# A minibinder for a gamma-butyrobetaine hydroxylase-like domain

A tryptophan set in a helix stands out in a binding site otherwise made of strands and loops. The site belongs to our target, a gamma-butyrobetaine hydroxylase-like N-terminal domain-containing protein from Hyphomonadaceae. All structures and mutation effects here come from computer prediction, not measurement.

Target sequence: MSIHVWPVSLAFSKSKRVLTIKYDDDTEYSIPFSQLRLNSPSAEVQGHGSGPKPPPPVIADTLTIEKADRVGRYAVRLHFSDGHSSGLFTWSYLRELGEKHLN

Starting binder, 65 residues: SEFQFDKSKSAKENIKAMEEAIKEMGFALAIYFTDEKDEIVKAIVYIYDENAPGGFKPVEVEVNQ

The binder's first strand pairs with the target's backbone from V8 to K14, and binder L29 rests against the tryptophan, target W91. Each mutant is made from, and compared with, the best design so far, called the template.

## The paired strand and the neighbouring sheet

Q: Does T34I strengthen binding to the target?

A: Yes, predicted binding strengthens, and T34I enters the template. Both residues pair through their backbone with target F12 and K14 in the first strand. Isoleucine gives up threonine's extra hydrogen bond to the F12 backbone but packs against target S13. That packing may help, though contacts lost elsewhere, including binder D38's bond to target S15, leave the cause uncertain.

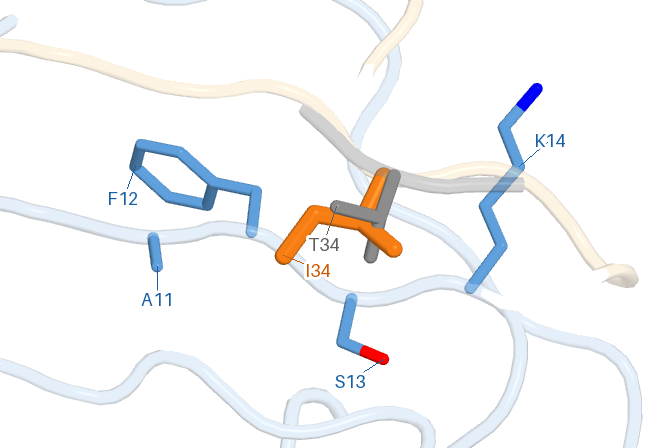
T34I beside target A11, F12, S13 and K14, with the old side chain gray, the new one orange and target residues blue. Throughout, dashed lines are the polar contacts of just the one model drawn; the discussion ignores those that don't recur across predictions.

Q: Does L29I improve complementarity at the interface?

A: No, predicted binding is essentially unchanged, so L29 stays. Isoleucine keeps this strand position against target P7 and W91 and trades V8 and S9 for W6, while binder I31 loses target L10. Either aliphatic shape seems to suit this largely nonpolar patch.

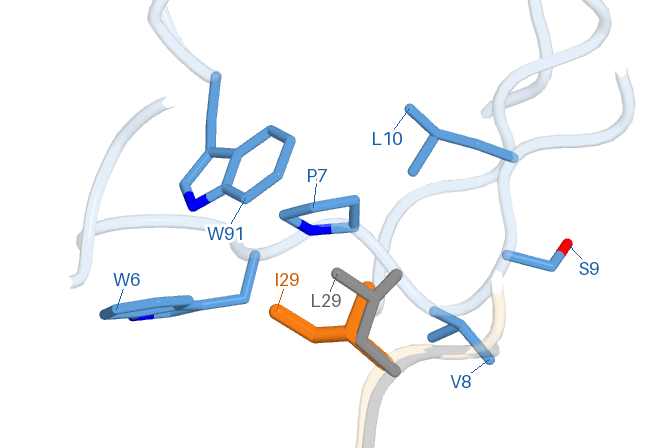
L29I with target W6, P7, V8, S9, L10 and W91.

Q: Is the Y48F, G54D mutant an upgrade or a downgrade?

A: Neither; the model sees a sideways move, and the template stands. In the second strand, F48 packs against target R73, which tyrosine only grazed. In the following loop, D54 forms a salt bridge with target R70. These additions look favorable but together bring no clear gain.

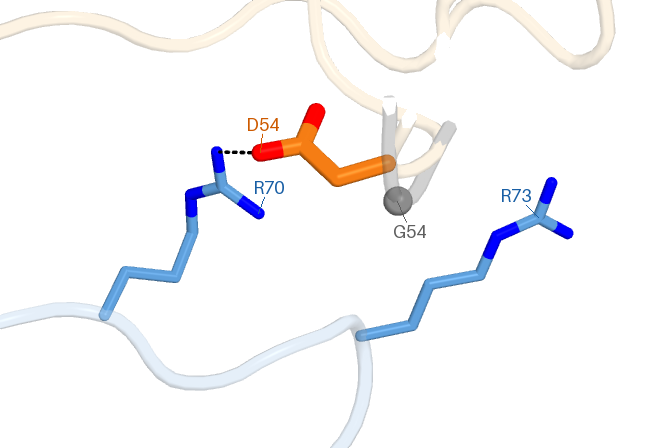
G54D with target R70 and R73.

Q: Assess whether F56V damages binding.

A: It doesn't; computed binding is stable, and the template keeps F56. Valine in the third strand loses the ring's contact with target W6 but still meets target R70, so the full ring appears dispensable here.

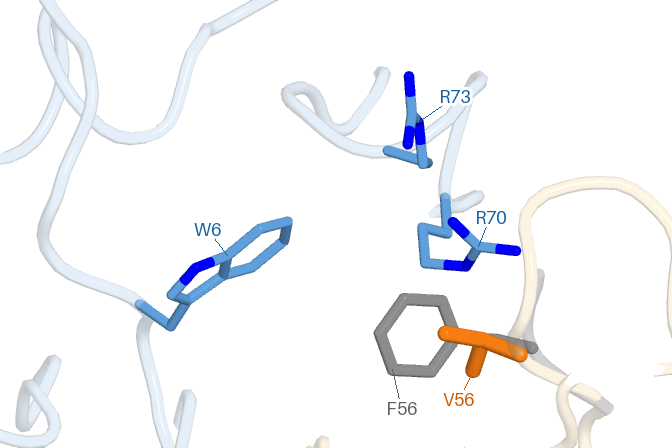
F56V with target W6, R70 and R73.

## The helix and the nearby strand and loops

Q: Does E19D strengthen binding?

A: Yes, by a large predicted margin, and E19D joins the template. The shorter helix residue keeps the hydrogen bond to target S9, loses the salt bridge to target K22 and packs against target V8. Binder I22 and K23 now also reach V8, and K23 pairs with target D26. Shortening the side chain probably lets the helix settle closer.

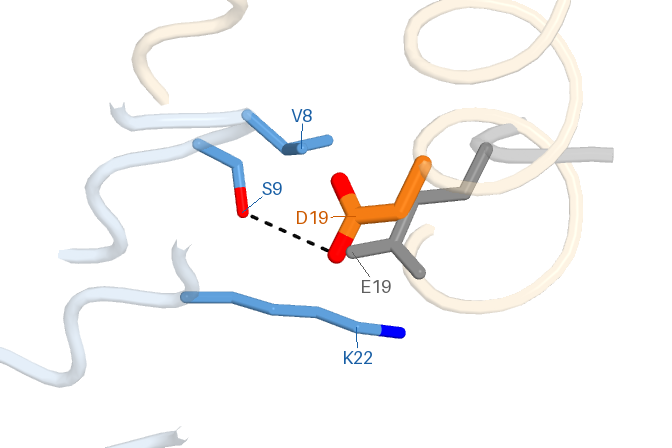
E19D with target V8, S9 and K22.

Q: Does F27W improve complementarity?

A: No, predicted binding worsens sharply, and the mutation is dropped. Neither ring at this loop position makes lasting contact with the target. Binder I22 loses target V8 and binder D38 loses target S15, so the larger ring may disturb the binder's seating, but the contacts do not explain so large a fall.

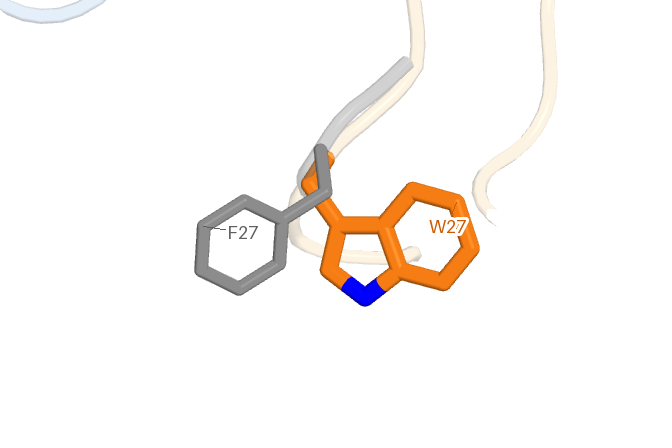
F27W, with no target residue near enough to be drawn.

Q: Is the D19F, I22Y mutant an upgrade or a downgrade?

A: A predicted downgrade, so it is set aside. F19 cannot make aspartate's hydrogen bond to target S9, and Y22 loses isoleucine's hold on target V8. Binder K23 also leaves target V8 and D26. The rings may be too bulky for this helix face, though their effects cannot be separated.

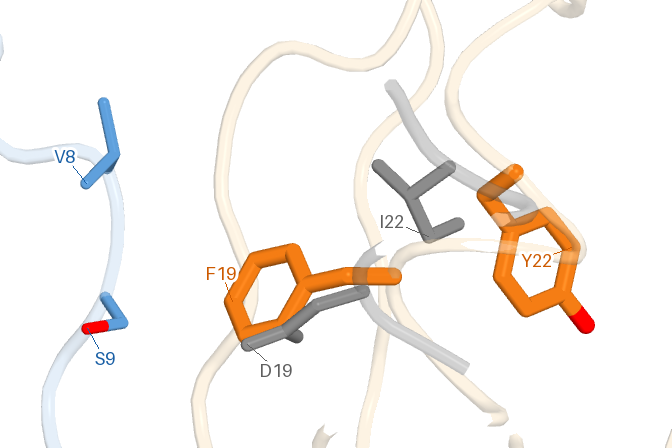
D19F and I22Y near target V8 and S9, with the old binder laid onto the new pose.

Q: Assess whether I34T with D35G damages binding.

A: It doesn't; predicted binding improves, and both mutations enter the template. The restored threonine keeps the backbone pairing with target F12 and K14, while loop position 35 only brushes target K14 and S15 before and after. Binder F33 regains target I65, and binder L29 loses target V8. Glycine may ease the turn out of the strand, but neither mutation can be credited alone.

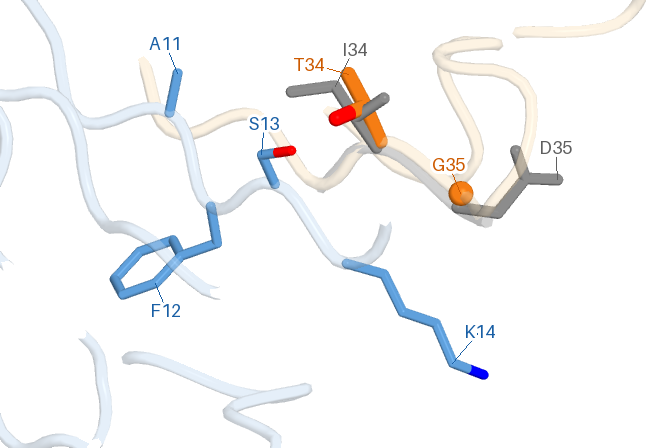
I34T and D35G with target A11, F12, S13 and K14.

Q: Does I22A with A28D strengthen binding?

A: No, predicted binding gets weaker, and the template stands. D28, in the first strand, gains a salt bridge to target R70. However, A22 no longer reaches target V8, binder D19 and K23 lose it too, and K23's bridge to target D26 breaks. A loosened helix plausibly outweighs the new charge pair, although either mutation could contribute.

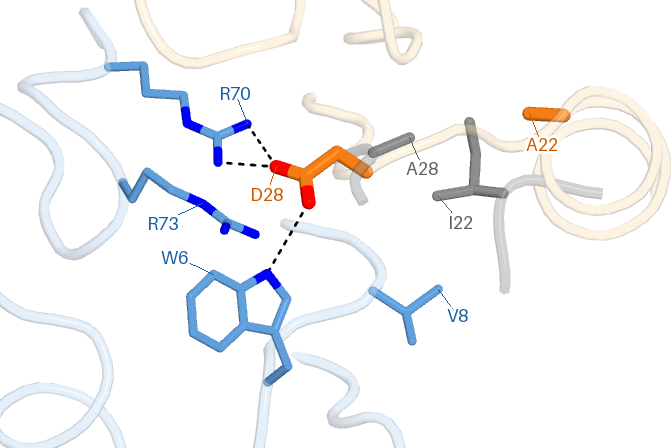
A28D and I22A with target W6, V8, R70 and R73.

## The sheet's aromatic residues and the surrounding positions

Q: Does F33L improve complementarity?

A: No, modelled binding worsens, so F33 stays. From the paired strand, phenylalanine spans target F12 and the stretch from I65 to A68, whereas leucine reaches only F12. Binder I31 also loses target A68, and binder Y46 loses its hydrogen bond to target R70. The broad ring seems needed to cover this surface.

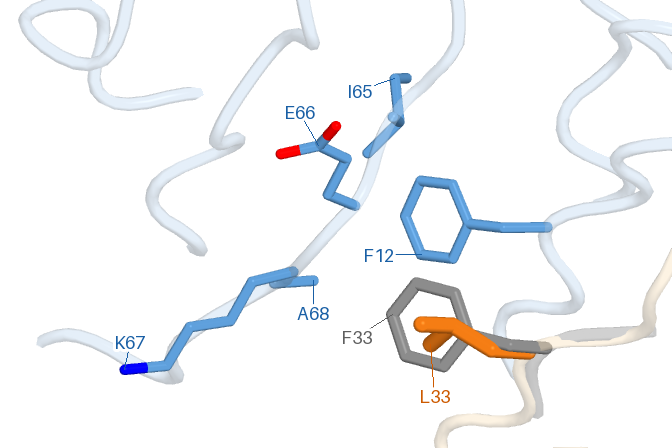
F33L with target F12, I65, E66, K67 and A68.

Q: Is Y32L an upgrade or a downgrade?

A: A large predicted downgrade, and it is discarded. Leucine preserves the backbone pairing with target L10 and F12 and the contact with A11, but loses tyrosine's packing on S9. Binder D19 slips off target V8, and Y46's hydrogen bond goes too. The flat ring may be covering small target side chains and helping to seat the helix.

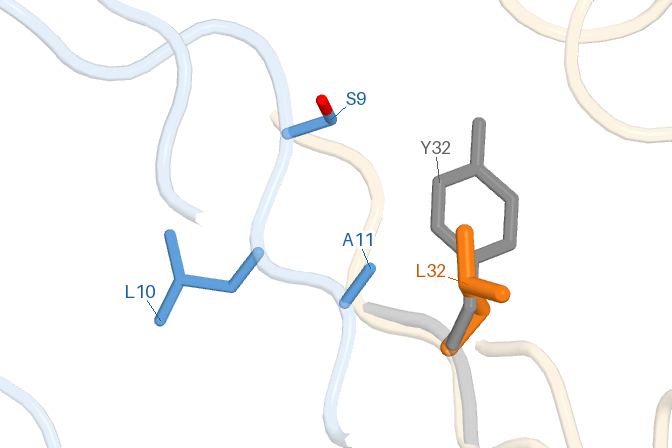
Y32L with target S9, L10 and A11.

Q: Assess whether E36P damages binding.

A: It doesn't; predicted binding holds steady, and the template keeps E36. Proline in this loop still packs against target K14 but cannot form glutamate's salt bridge to target R17, suggesting that the bridge adds little.

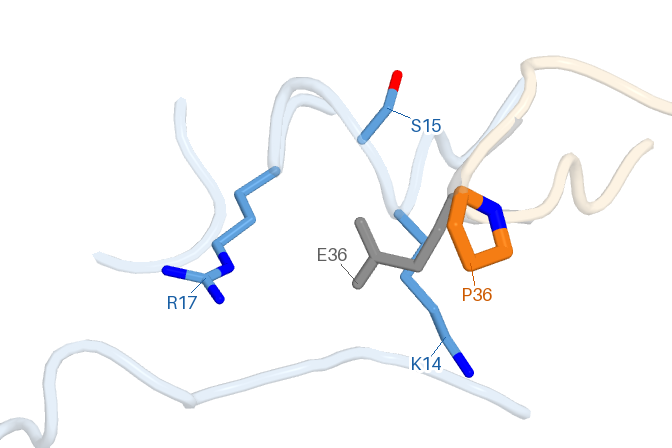
E36P with target K14, S15 and R17.

Q: Does Y46L strengthen binding?

A: No, it is predicted to weaken binding and is not kept. Leucine in the second strand still touches target R70 but cannot hydrogen-bond to its backbone as tyrosine does. Binder L29, I31 and F33 lose target R70, A68 and I65 respectively, so tyrosine may hold this whole side in place.

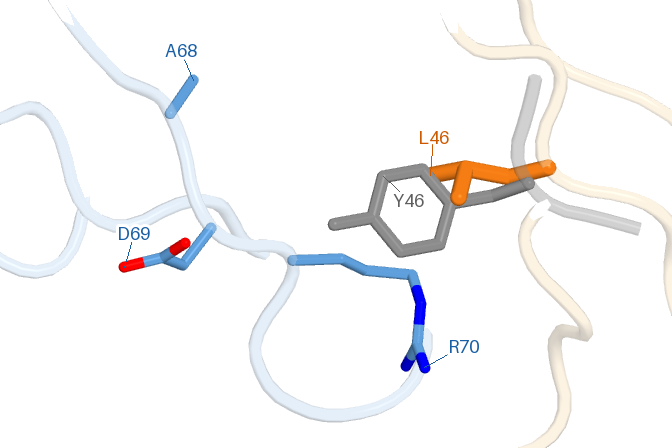
Y46L with target A68, D69 and R70.

Q: Does D38N improve complementarity?

A: No, computed binding is about the same, so D38 remains. Both residues hydrogen-bond from the loop to target S15, an interaction that evidently needs no negative charge.

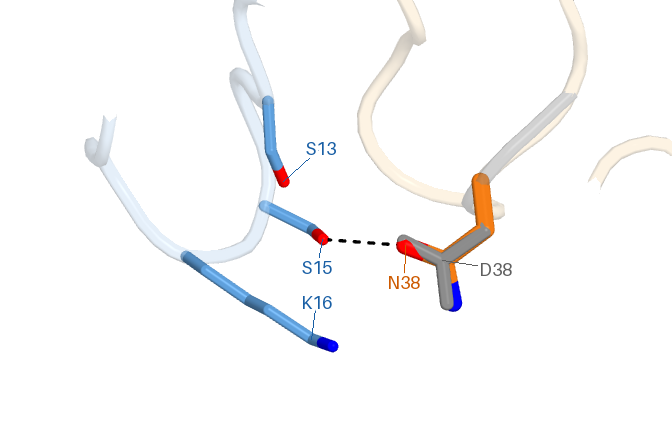
D38N with target S13, S15 and K16.

Q: Is T34Q an upgrade or a downgrade?

A: Neither, by the prediction, and T34 stays. Glutamine keeps the same bonds to target F12 and K14. These use the backbone, which probably explains why the position accepts quite different side chains.

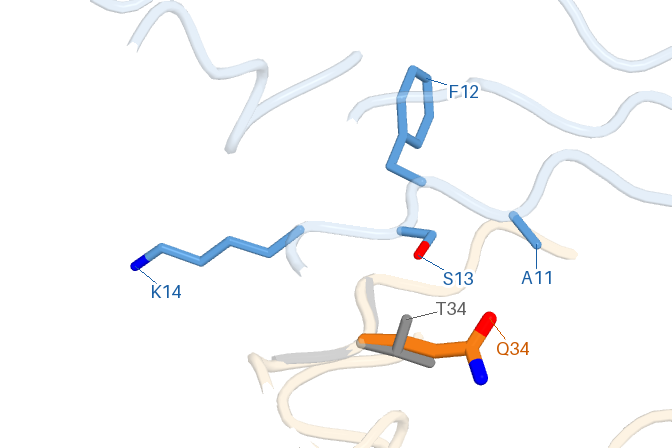
T34Q with target A11, F12, S13 and K14.

Q: Assess whether Y46F damages binding.

A: It does; predicted binding suffers, and Y46 stays. Removing only the hydroxyl leaves the packing on target R70 but erases the bond to its backbone. Binder L29, I31 and F33 lose the same contacts as with Y46L, pointing to the hydroxyl as the important feature.

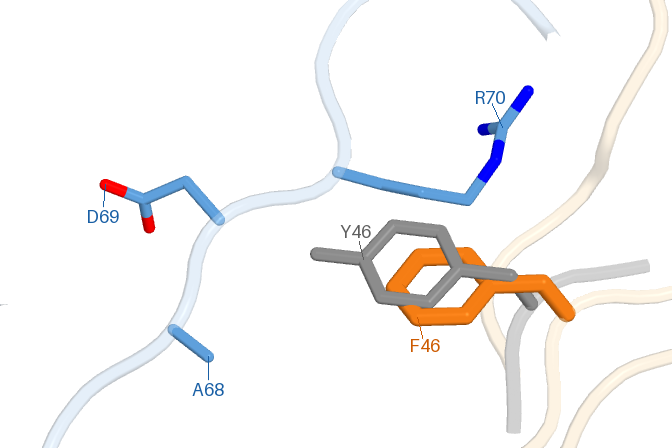
Y46F with target A68, D69 and R70.

## The helix and the outer contacts

Q: Does D19E with F56G strengthen binding?

A: No, predicted binding gets much weaker, and neither mutation is kept. E19 restores the salt bridge to target K22. G56 replaces the ring's packing on target R70 and R73 with a backbone hydrogen bond to R70, and binder L29 loses R70. The earlier gain from E19D makes its reversal a suspect, but glycine may also destabilize the third strand.

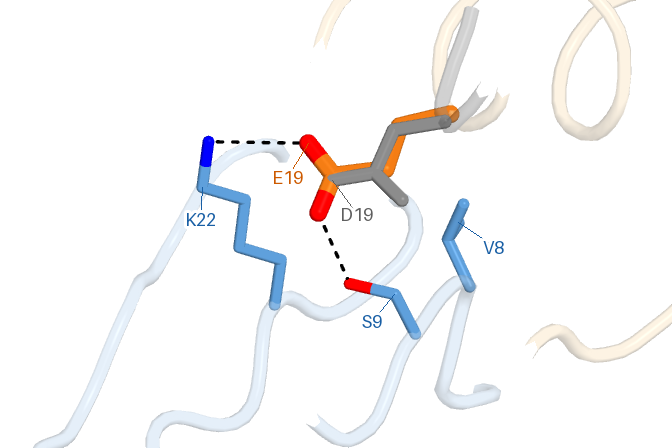
D19E with target V8, S9 and K22.

Q: Does E36K improve complementarity?

A: No, modelled binding barely changes, and the template stands. Lysine still packs against target K14 but puts a positive charge near target R17. Even a charge reversal is tolerated, perhaps because water screens this loop.

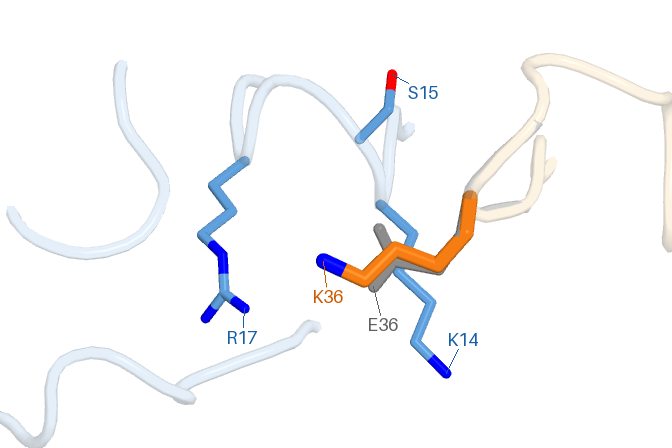
E36K with target K14, S15 and R17.

Q: Is E36M an upgrade or a downgrade?

A: Neither; it is a predicted sideways move and is not adopted. Methionine loses the bridge to target R17 and packs against target K14 and S15. Contact with K14 is common to every residue tried here, whatever its charge.

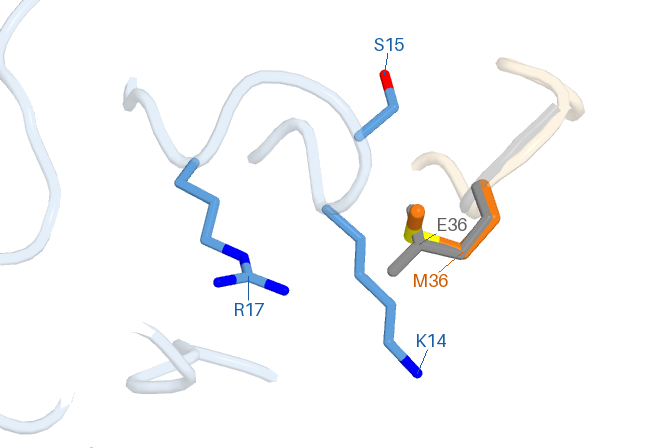
E36M with target K14, S15 and R17.

## What the target wants

The best design carries E19D and D35G, with position 34 back at threonine. It is predicted to bind far better than the start, with a confidently modelled interface.

Final binder: SEFQFDKSKSAKENIKAMDEAIKEMGFALAIYFTGEKDEIVKAIVYIYDENAPGGFKPVEVEVNQ

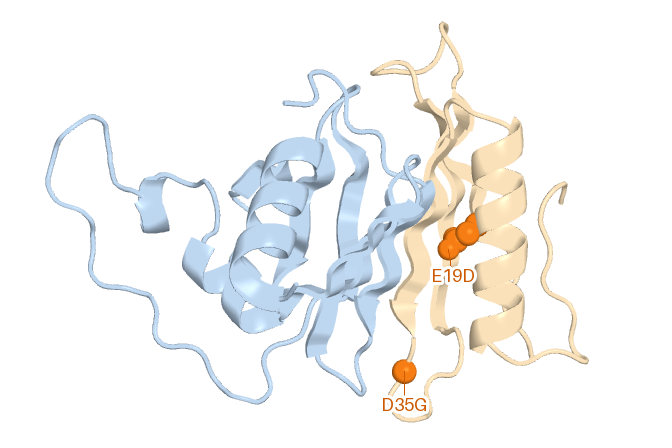
The final complex, with the target pale blue, the binder pale orange and side chains that differ from the start as orange spheres.

The predictions favor a binder strand paired with target V8 to K14, carrying tyrosine at 32 over target S9 and A11, and phenylalanine at 33 against target F12 and I65 to A68. Leucine or isoleucine suits position 29 beside target W91. Tyrosine at 46 supplies a hydroxyl for the target R70 backbone.

On the helix, they favor a short aspartate at 19 for target S9, with binder I22 and K23 against target V8 and K23 paired with target D26. Glycine at 35 is supported only alongside threonine at 34. Binder positions 34, 36 and 38 tolerate the substitutions tried, and 56 accepts valine.

The predictions argue against leucine at 32 or 33, removing the hydroxyl at 46, tryptophan at 27, and rings at both 19 and 22. They also discourage adding salt bridges at the expense of packing, since new pairs with target R70 or K22 never come with a computed gain.